Biochemist: The target is a HAMP domain-containing histidine kinase from Nitrosopumilus, and the binder is a 79-residue minibinder. Which surface does the binder cover? These are the chains, each numbered from its first residue.
Target sequence: MEVEQQLVKQNEVLRSEIEQKSAELVKSERLATIGTMASRVAHDLKNPLTIIQTYSDMLTPEILSKLDSKGKEKWLRLQNAVLDMNRLIEDVLDFARTSEIKKSQSSFLHIVKLALNNVARSYGITINLPENDVMVNCDSRKIESVMSNLLNNAIHSINGHGEIDITVSSDSEHVTIHVKDSGPGIPEENLEKIFEPMFTTKSTGTGLGLVICKSIIEQHGGSISVSNKPTTFTIKLPKHD
Starting binder: MKTYFQVRFKNGMIINVLGEPDGDSLIIRFSYDPDPTDEDALPVLTIRIKKKLTKEELKKFVKEFGEEEDVEFLKEEEE

Predicted structure:
């Protein structure tokens, strides 16, 4: 009697768990298929875009020497469009990867220096680097991608003259990174939405950049958040596993 | 503002390290313009750092922005 009721109850629990696992598997397989298709498209676009970027970079000194200030600005916009397309492709590839992160102690300042190579070209924006370096237990290539995405968002938001402040600090348990910009801020209605897939207020964005940032940071056991006035992205990473 | 040194990378990027002699910060300005004194120069990236590094440490720091094996130092100024 009691044993029979226990078995029936356990059977109902197991059935529910099987149904939940089955739904999770179907969802996971659908996401993997979408990622595979996106990865194939991104790989096919990478070659022609690399050619465009290479020749654009090679021609830049000569072209700039022949243009007035308005022409130089238009050329810079063209180069930023190429850089934006490269970033979108890498975002798609990063989003498609099932990522196993590989943590090591890395210089944060070095990560930022590498991220700056992928930052949109701008006039009138100054990026203030951290005063002191901090070692971070992280997958440095993935954190470099996060920093590049945050810096490009800040540059786009400022649209003109302004500053971006990168600070890093640590305590006994966490490393805290701030990326603050002098831009107009994020509308209150969008604060929770900016981390959603495909959310973007930009006509040229895919809405993947901040989703990827959140995924990478959470894979590290950390958190990312945003606040306004001024716009500040805050990343917390654990110092130890 | 005074030019501390310049670096040219293989891709044509020129990095100018600038600062006031009695200031506490340095400006690192990335440009494709070979004449950093040209007022019409259009920098493509500007970074500010504190003066905490020796000149040799600063050159090493700047060199690491490129992944090139050959980095040409174009101009060096004392003080």
């Amino acid at each position: 009697m009691e044993v029979e009721q226990q078995l029936v109850k356990q059977n109902e629990v197991l059935r529910s768990e099987i149904e939940q696992k089955s739904a999770e598997l179907v969802k996971s397989e659908r996401l993997a298929t979408i990622g595979t298709m996106a990865s194939r498209v991104a790989h096919d676009l990478k070659n022609p875009l690399t050619i465009i970027q290479t020749y654009s970079d090679m021609l830049t000194p000569e072209i700039l020497s022949k243009l007035d200030s308005k022409g130089k600005e238009k050329w810079l916009r063209l180069q930023n469009a190429v850089l934006d397309m490269n970033r979108l492709i890498e975002d798609v590839l990063d989003f498609a990867r099932t990522s196993e992160i590989k943590k090591s102690q890395s210089s944060f300042l070095h990560i930022v220096k590498l991220a700056l190579n992928n930052v949109a070209r701008s006039y009138g924006i100054t990026i203030n680097l951290p005063e002191n370096d901090v070692m971070v237990n992280c997958d440095s290539r993935k954190i470099e991608s996060v920093m590049s995405n945050l810096l490009n968002n800040a540059i786009h938001s400022i649209n003109g003259h302004g500053e971006i402040d990168i600070t890093v600090s640590s305590d006994s348990e966490h490393v805290t990174i701030h990326v603050k910009d002098s831009g107009p801020g994020i509308p209150e209605e969008n604060l929770e939405k900016i981390f959603e897939p495909m959310f973007t207020t930009k006509s040229t964005g895919t809405g993947l950049g901040l989703v990827i940032c959140k995924s990478i940071i959470e894979q590290h056991g950390g958190s990312i958040s945003v606040s306004n006035k001024p716009t500040t992205f805050t990343i917390k990473l654990p110092k130890h596993d | 503002m005074k030019t501390y040194f310049q670096v040219r990378f293989k891709n044509g990027m020129i990095i100018n390290v600038l600062g006031e002699p009695d200031g506490d910060s340095l400006i690192i300005r990335f440009s494709y313009d070979p004449d950093p004194t040209d007022e019409d120069a259009l920098p493509v990236l500007t970074i500010r750092i504190k003066k905490k590094l020796t000149k040799e440490e600063l050159k090493k720091f700047v060199k690491e922005f490129g992944e090139e094996e050959d980095v040409e130092f174009l101009k060096e100024e004392e003080e």

Structural biologist: It covers a mixed surface. On the target, helical residues run from Asp57 to Gln79 and from His110 to Asn117, beside an exposed strand, Ile125 to Asn128. The binder's strand 4, around residues 44 to 49, pairs backbone to backbone with that strand, while its helix 1 rests near the target's Lys113. Both the structures and the outcomes we discuss come from a prediction model; nobody has measured binding.

Biochemist: Start with Y32W. Tyr32 sits in a binder loop, packing on the target's Thr60, Leu64 and Arg121 and hydrogen-bonding to Arg121. What is the predicted impact on binding strength?

Structural biologist: Predicted binding strength is essentially unaffected, so the starting design remains the running best. Trp32 packs on Thr60, Pro61 and Leu64 but loses the Arg121 hydrogen bond. Extra aromatic packing probably offsets the lost polar contact.

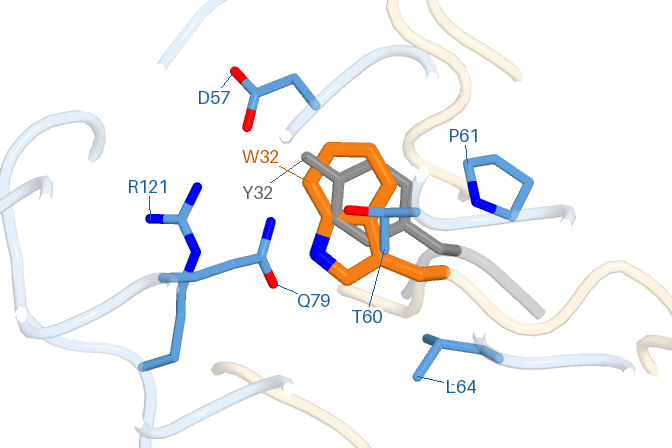
Y32W in close-up: old side chain gray, new one orange, with target residues including Thr60, Pro61, Leu64 and Arg121 in blue. In every panel, a dashed line is a polar contact in that particular model; the description keeps to bonds found in a majority of the models.

Biochemist: Next, R48H. Arg48, in strand 4, packs on the target's Thr126 and Asn128, hydrogen-bonds to Asn128 and forms a salt bridge with Glu163. Its backbone pairs with Ile127 and Leu129. Is this something I'd regret ordering, binding-wise?

Structural biologist: Probably; predicted binding gets far worse, and Arg48 stays. The model no longer settles on a reliable placement for the binder, so there are no new contacts to read. A likely factor is that histidine is shorter and carries less positive charge.

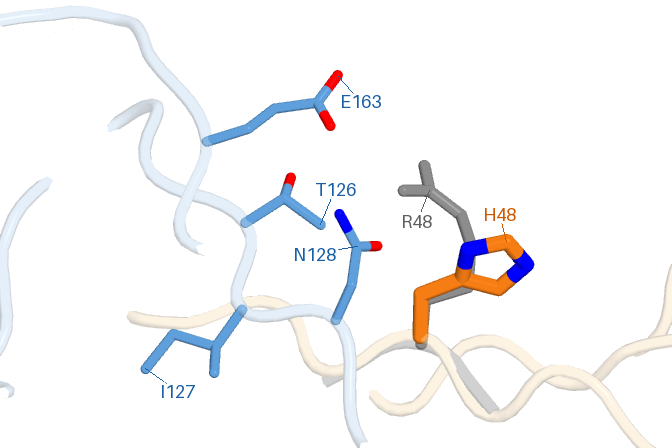
R48H in close-up, with the target's Thr126, Ile127, Asn128 and Glu163 in blue.

Biochemist: Then E64D. Glu64, on helix 1, makes a salt bridge with the target's Lys113. Does the edit reduce how well the binder is expected to hold on?

Structural biologist: No, the modelled hold becomes firmer, and E64D enters the running best. Asp64 keeps the salt bridge with Lys113. The acid is one carbon shorter but has the same charge, so it still suits a lysine. That explains why nothing is lost there, not why the prediction improves.

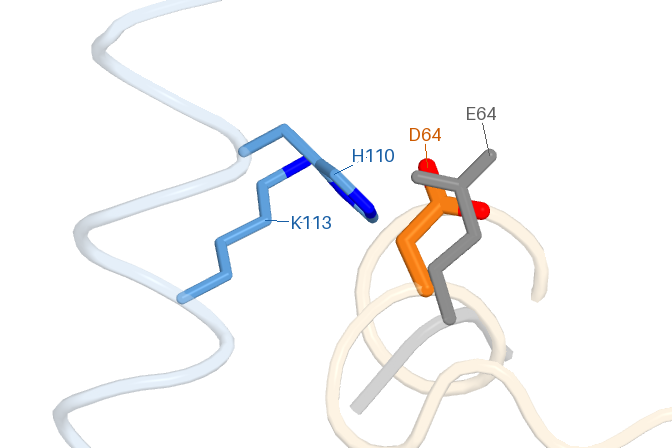
E64D in close-up, with the target's His110 and Lys113 in blue.

Biochemist: With Asp64 in place, take T46V. Thr46 is in strand 4, packing on the target's Thr126 while its backbone pairs with Ile127. Quick question: does the edit make the binder bind better, by prediction?

Structural biologist: No, predicted binding stays about the same, and the running best keeps Thr46. Val46 makes the same packing and backbone contacts. The two side chains are similar in size, so the threonine hydroxyl probably contributes little here.

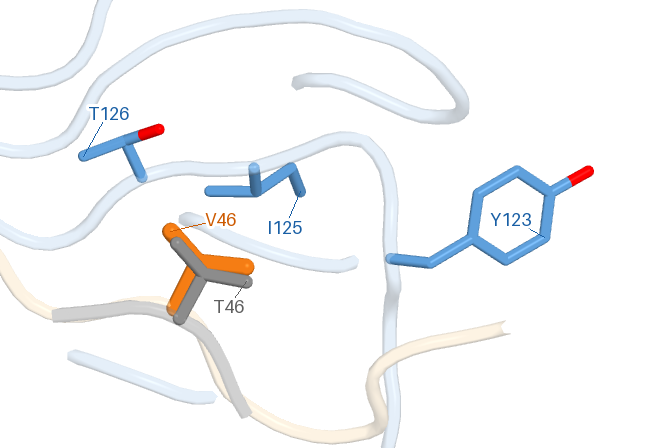
T46V in close-up, with the target's Tyr123, Ile125 and Thr126 in blue.

Biochemist: Now a double edit, K50E/E67Y. Lys50, in a loop, packs on the target's Glu131. Glu67, in another loop, packs on His110 and Leu114 and hydrogen-bonds to His110. Does the variant leave predicted binding intact?

Structural biologist: No, it is predicted to impair binding, so neither edit is kept. Glu50 now sits near Glu131, acid beside acid, and Tyr67 finds no lasting partner on the target. Like-charge repulsion and the lost His110 contact are both plausible causes, but the pair can't separate them.

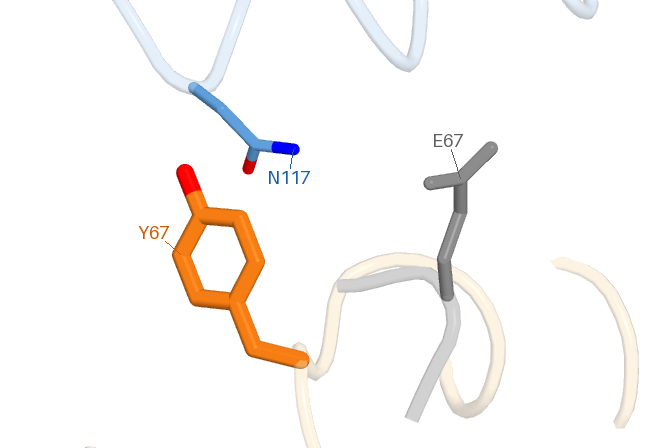
E67Y in close-up, the old binder laid onto the new pose, with the target's Asn117 in blue.

Biochemist: Back to position 48 with R48L. In the running best, Arg48 packs on and hydrogen-bonds to the target's Asn128, with backbone bonds to Ile127 and Leu129. What is the predicted impact on binding strength?

Structural biologist: Predicted binding strength drops sharply, and Arg48 stays again. As with histidine, the model finds no placement it trusts. Leucine has neither charge nor hydrogen-bonding groups in its side chain, so it cannot replace arginine's polar contact with Asn128.

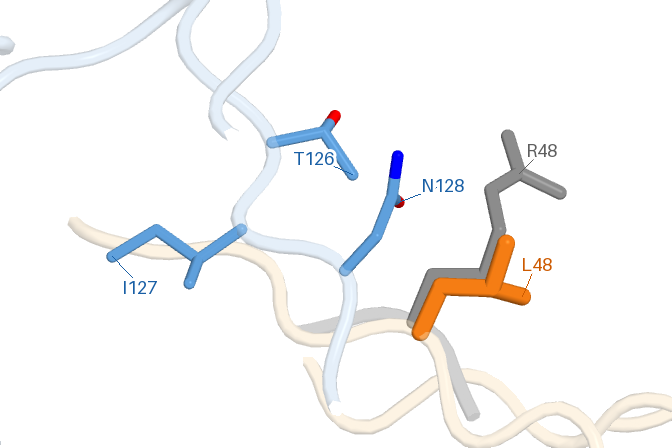
R48L in close-up, with the target's Thr126, Ile127 and Asn128 in blue.

Biochemist: One residue along is I49A. Ile49, also in strand 4, packs on the target's Leu129. Would I regret ordering it, binding-wise?

Structural biologist: Probably; predicted binding gets worse, and Ile49 is retained. Ala49 only grazes Leu129. The smaller side chain likely leaves too little greasy surface against that leucine.

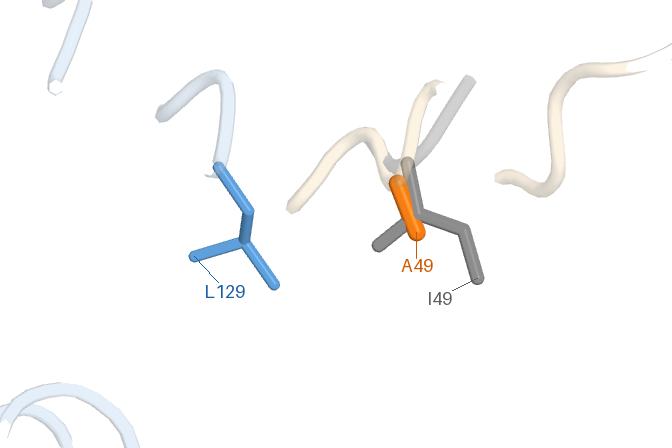
I49A in close-up, with the target's Leu129 in blue.

Biochemist: Another pair, L45Q/F61Y. Leu45, in strand 4, packs on the target's Leu116; Phe61, on helix 1, packs on Lys113 and Leu129. Does this variant weaken the expected hold?

Structural biologist: No, the modelled hold is unaffected, and the running best is unchanged. Gln45 still packs on Leu116 and adds a hydrogen bond to its backbone. Tyr61 keeps Lys113 but loses Leu129. The new polar contact may balance that loss, though the edits were not tested apart.

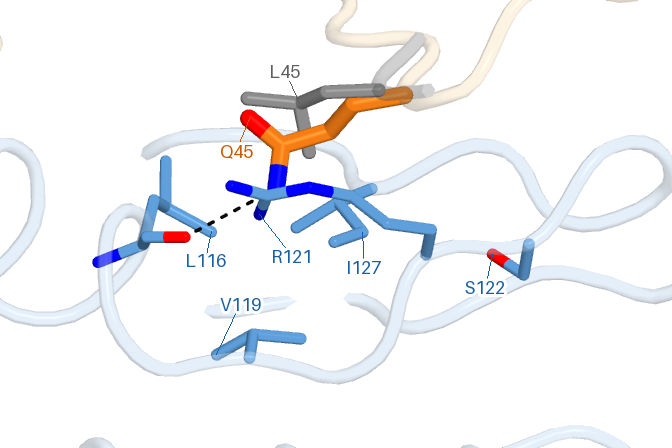
L45Q in close-up, with target residues including Leu116, Val119, Arg121 and Ile127 in blue.

Biochemist: Consider P43L/E67M. Pro43, in a loop, packs on the target's Tyr123, and Glu67 has the His110 and Leu114 contacts we covered. Is the binder predicted to bind better with both edits?

Structural biologist: No, it is predicted to bind far worse, so both are dropped. The model offers no dependable pose, so neither new side chain can be assigned contacts. Methionine does remove glutamate's charge, but the blame can't be divided between the positions.

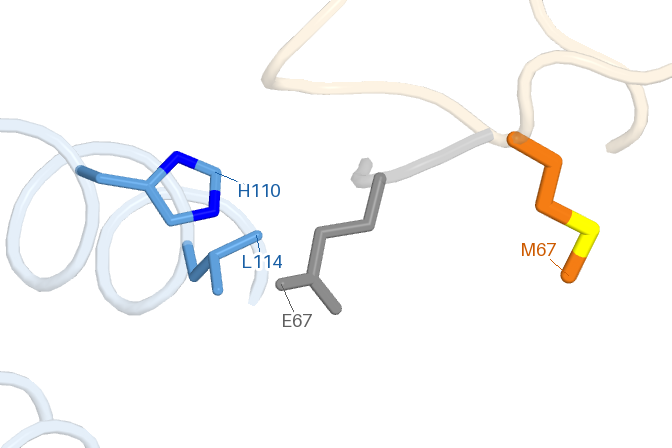
E67M in close-up, the variant laid onto the earlier design's pose, with the target's His110 and Leu114 in blue.

Biochemist: Two neighbours together: L42R/P43M. Leu42, in the same loop as Pro43, packs on the target's Lys72, Glu73 and Tyr123; Pro43 packs on Tyr123. Does predicted binding stay intact?

Structural biologist: No, binding is predicted to be badly impaired, and the running best stands. Again the binder has no trustworthy placement. Arg42 would bring positive charge towards Lys72, which may hurt, but the change at Pro43 could matter as much.

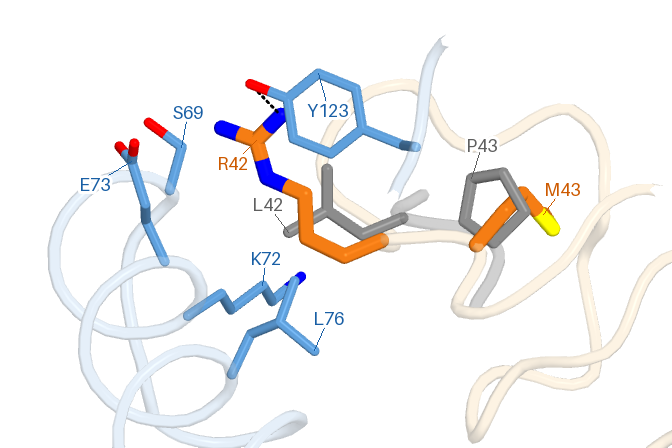
L42R/P43M in close-up, with target residues including Lys72, Glu73, Leu76 and Tyr123 in blue.

Biochemist: L42R returns with a different partner in L42R/T46D. Leu42 has the contacts just described; Thr46 packs on Thr126 and pairs through its backbone with Ile127. What is the predicted impact on binding strength?

Structural biologist: Predicted binding strength decreases, so neither edit is carried forward. Arg42 keeps only Tyr123, while Asp46 still packs on Thr126 and its backbone bonds to Ile125 and Ile127. Arginine's charge near Lys72 is again a possible cause, but Asp46 also adds a charge, and the two effects are tangled.

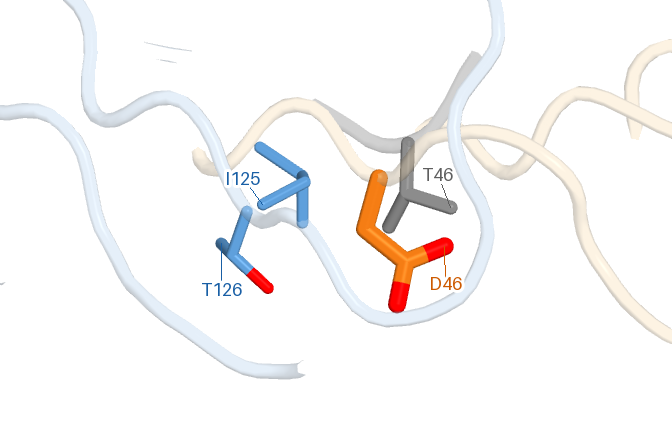
T46D in close-up, with the target's Ile125 and Thr126 in blue.

Biochemist: Now D33I. Asp33, in a loop, packs on the target's Lys72 and forms a salt bridge with it. Is that one I'd regret, binding-wise?

Structural biologist: Not really; predicted binding is unchanged, and Asp33 stays in the running best. Ile33 gives up the salt bridge but packs on Leu64 as well as Lys72. Greasy contact probably makes up for the lost charge pairing.

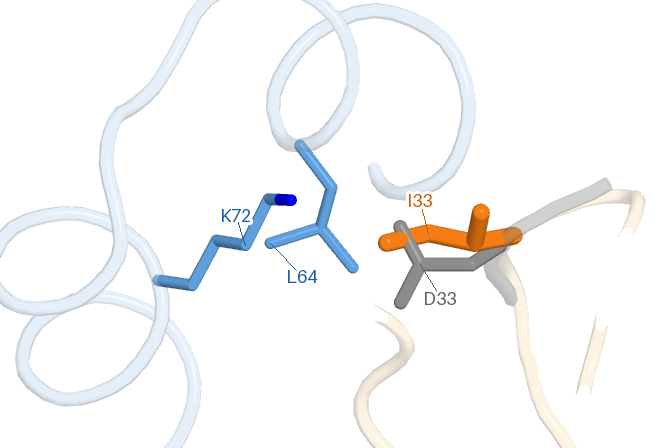
D33I in close-up, with the target's Leu64 and Lys72 in blue.

Biochemist: L42H puts a different side chain at 42, where leucine touches the target's Lys72, Glu73 and Tyr123. Does it reduce the expected hold?

Structural biologist: No, the modelled hold is about the same, and Leu42 remains. His42 packs only on Tyr123. Ring against ring may be enough to compensate for the other two contacts.

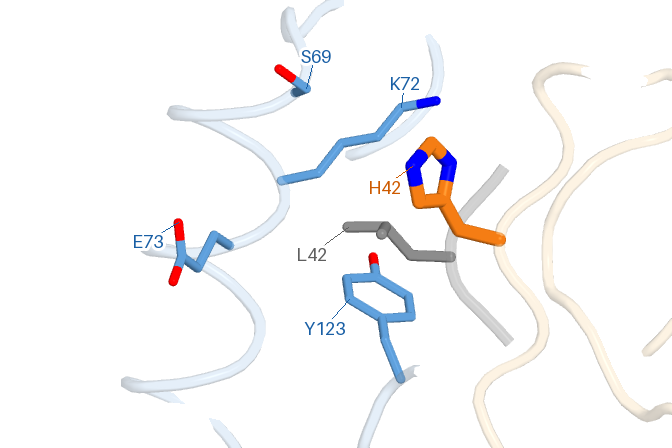
L42H in close-up, with the target's Ser69, Lys72, Glu73 and Tyr123 in blue.

Biochemist: Then D33W/E67M. Asp33 has its salt bridge with Lys72, and Glu67 its hydrogen bond to His110 and packing on His110 and Leu114. Does the pair improve predicted binding?

Structural biologist: No, the prediction is far worse, and both original residues stay. Trp33 packs on Leu64, Ser65 and Lys72, but Met67 has only a marginal contact with Asn117. Losing glutamate's polar contact with His110 may contribute, though Trp33 cannot be cleared.

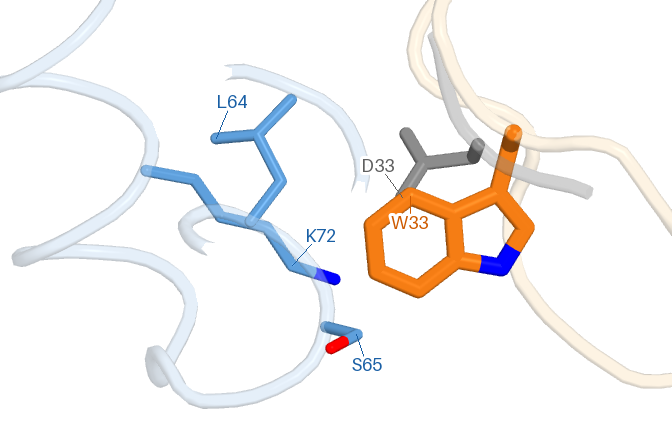
D33W in close-up, with the target's Leu64, Ser65 and Lys72 in blue.

Biochemist: Back to position 32 with Y32Q. In the running best, Tyr32 packs on the target's Thr60 and Leu64 and hydrogen-bonds to Arg121. Is predicted binding left intact?

Structural biologist: Yes, and it is predicted to improve, so Gln32 joins Asp64 in the running best. Gln32 gives up Leu64, still packs on Thr60, and hydrogen-bonds to both Gln79 and Arg121. A polar side chain probably suits those two polar neighbours.

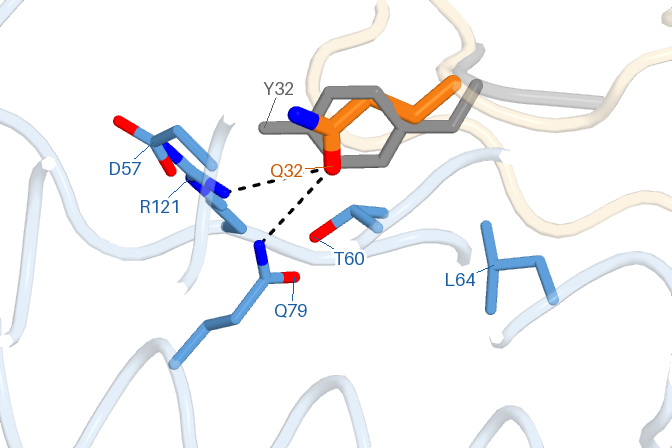
Y32Q in close-up, with target residues including Thr60, Leu64, Gln79 and Arg121 in blue.

Biochemist: On that background, T46Y/F61L. Thr46 packs on the target's Thr126 and pairs with Ile127; Phe61 packs on Lys113 and Leu129. What is the predicted impact on binding strength?

Structural biologist: Predicted binding strength falls steeply, and neither edit is kept. Tyr46 shows the same contacts as threonine, while Leu61 keeps Lys113 and loses Leu129. Tyrosine's bulk or the missing ring at 61 could be responsible; the contacts don't decide between them.

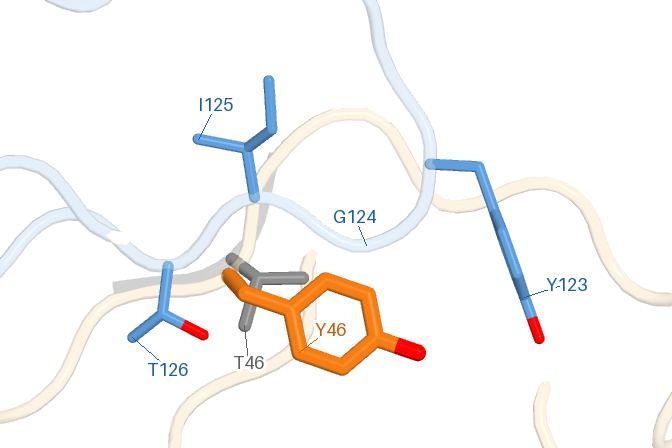
T46Y in close-up, with the target's Tyr123, Gly124, Ile125 and Thr126 in blue.

Biochemist: And F9K/F65M? Phe9, in strand 1, has no lasting contact with the target. Phe65, on helix 1, packs on Lys113, Leu116 and Asn117, and its backbone hydrogen-bonds to Asn117. Would I regret ordering this variant?

Structural biologist: No, it is predicted to improve binding, and both edits enter the running best. Lys9 comes only marginally near Asn117. Met65 still packs on Lys113 and Leu116 but loses Asn117. The contacts don't explain the gain, and the edits share the credit.

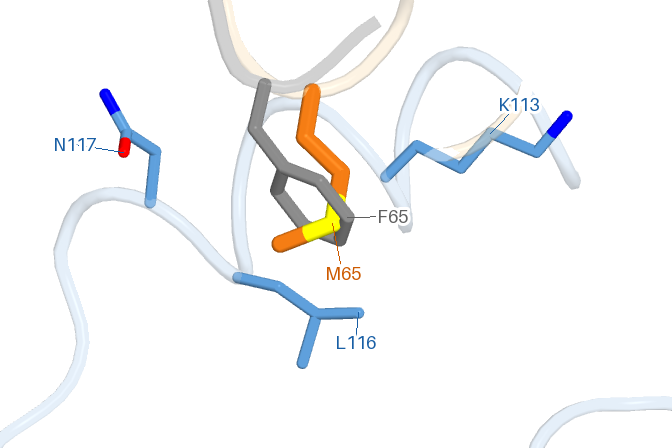
F65M in close-up, with the target's Lys113, Leu116 and Asn117 in blue.

Biochemist: So which design comes out on top, and how does it compare with the start?

Structural biologist: The last running best, carrying F9K/Y32Q/E64D/F65M, is predicted to bind far better than the starting design.
Best design: MKTYFQVRKKNGMIINVLGEPDGDSLIIRFSQDPDPTDEDALPVLTIRIKKKLTKEELKKFVKDMGEEEDVEFLKEEEE

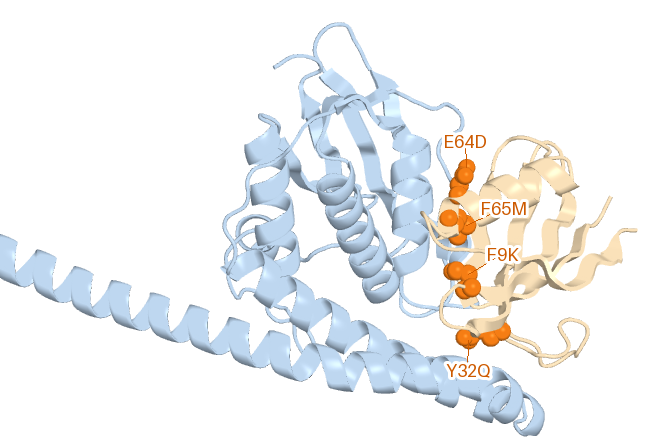
The whole final complex, target pale blue and binder pale orange, with the side chains that differ from the start as orange spheres.

Biochemist: What does this target want from a binder, then?

Structural biologist: The predictions favor a strand that pairs with the target's Ile125 to Asn128 edge. Within it, keep Arg48: histidine and leucine each failed alone. Keep a bulky greasy residue at 49 for Leu129. At 46, threonine or valine serves; aspartate and tyrosine appeared only in losing pairs.

Biochemist: And around the strand?

Structural biologist: Use an acid at 64 for Lys113, with aspartate favored over glutamate, and polar glutamine at 32 rather than an aromatic. Position 33 accepts aspartate or isoleucine, and 42 accepts leucine or histidine. Be wary of arginine at 42, of replacing Pro43 or Glu67, and of an acid at 50 near Glu131. Those warnings come from paired edits, so they are weaker. Met65 looks favorable, but only alongside Lys9.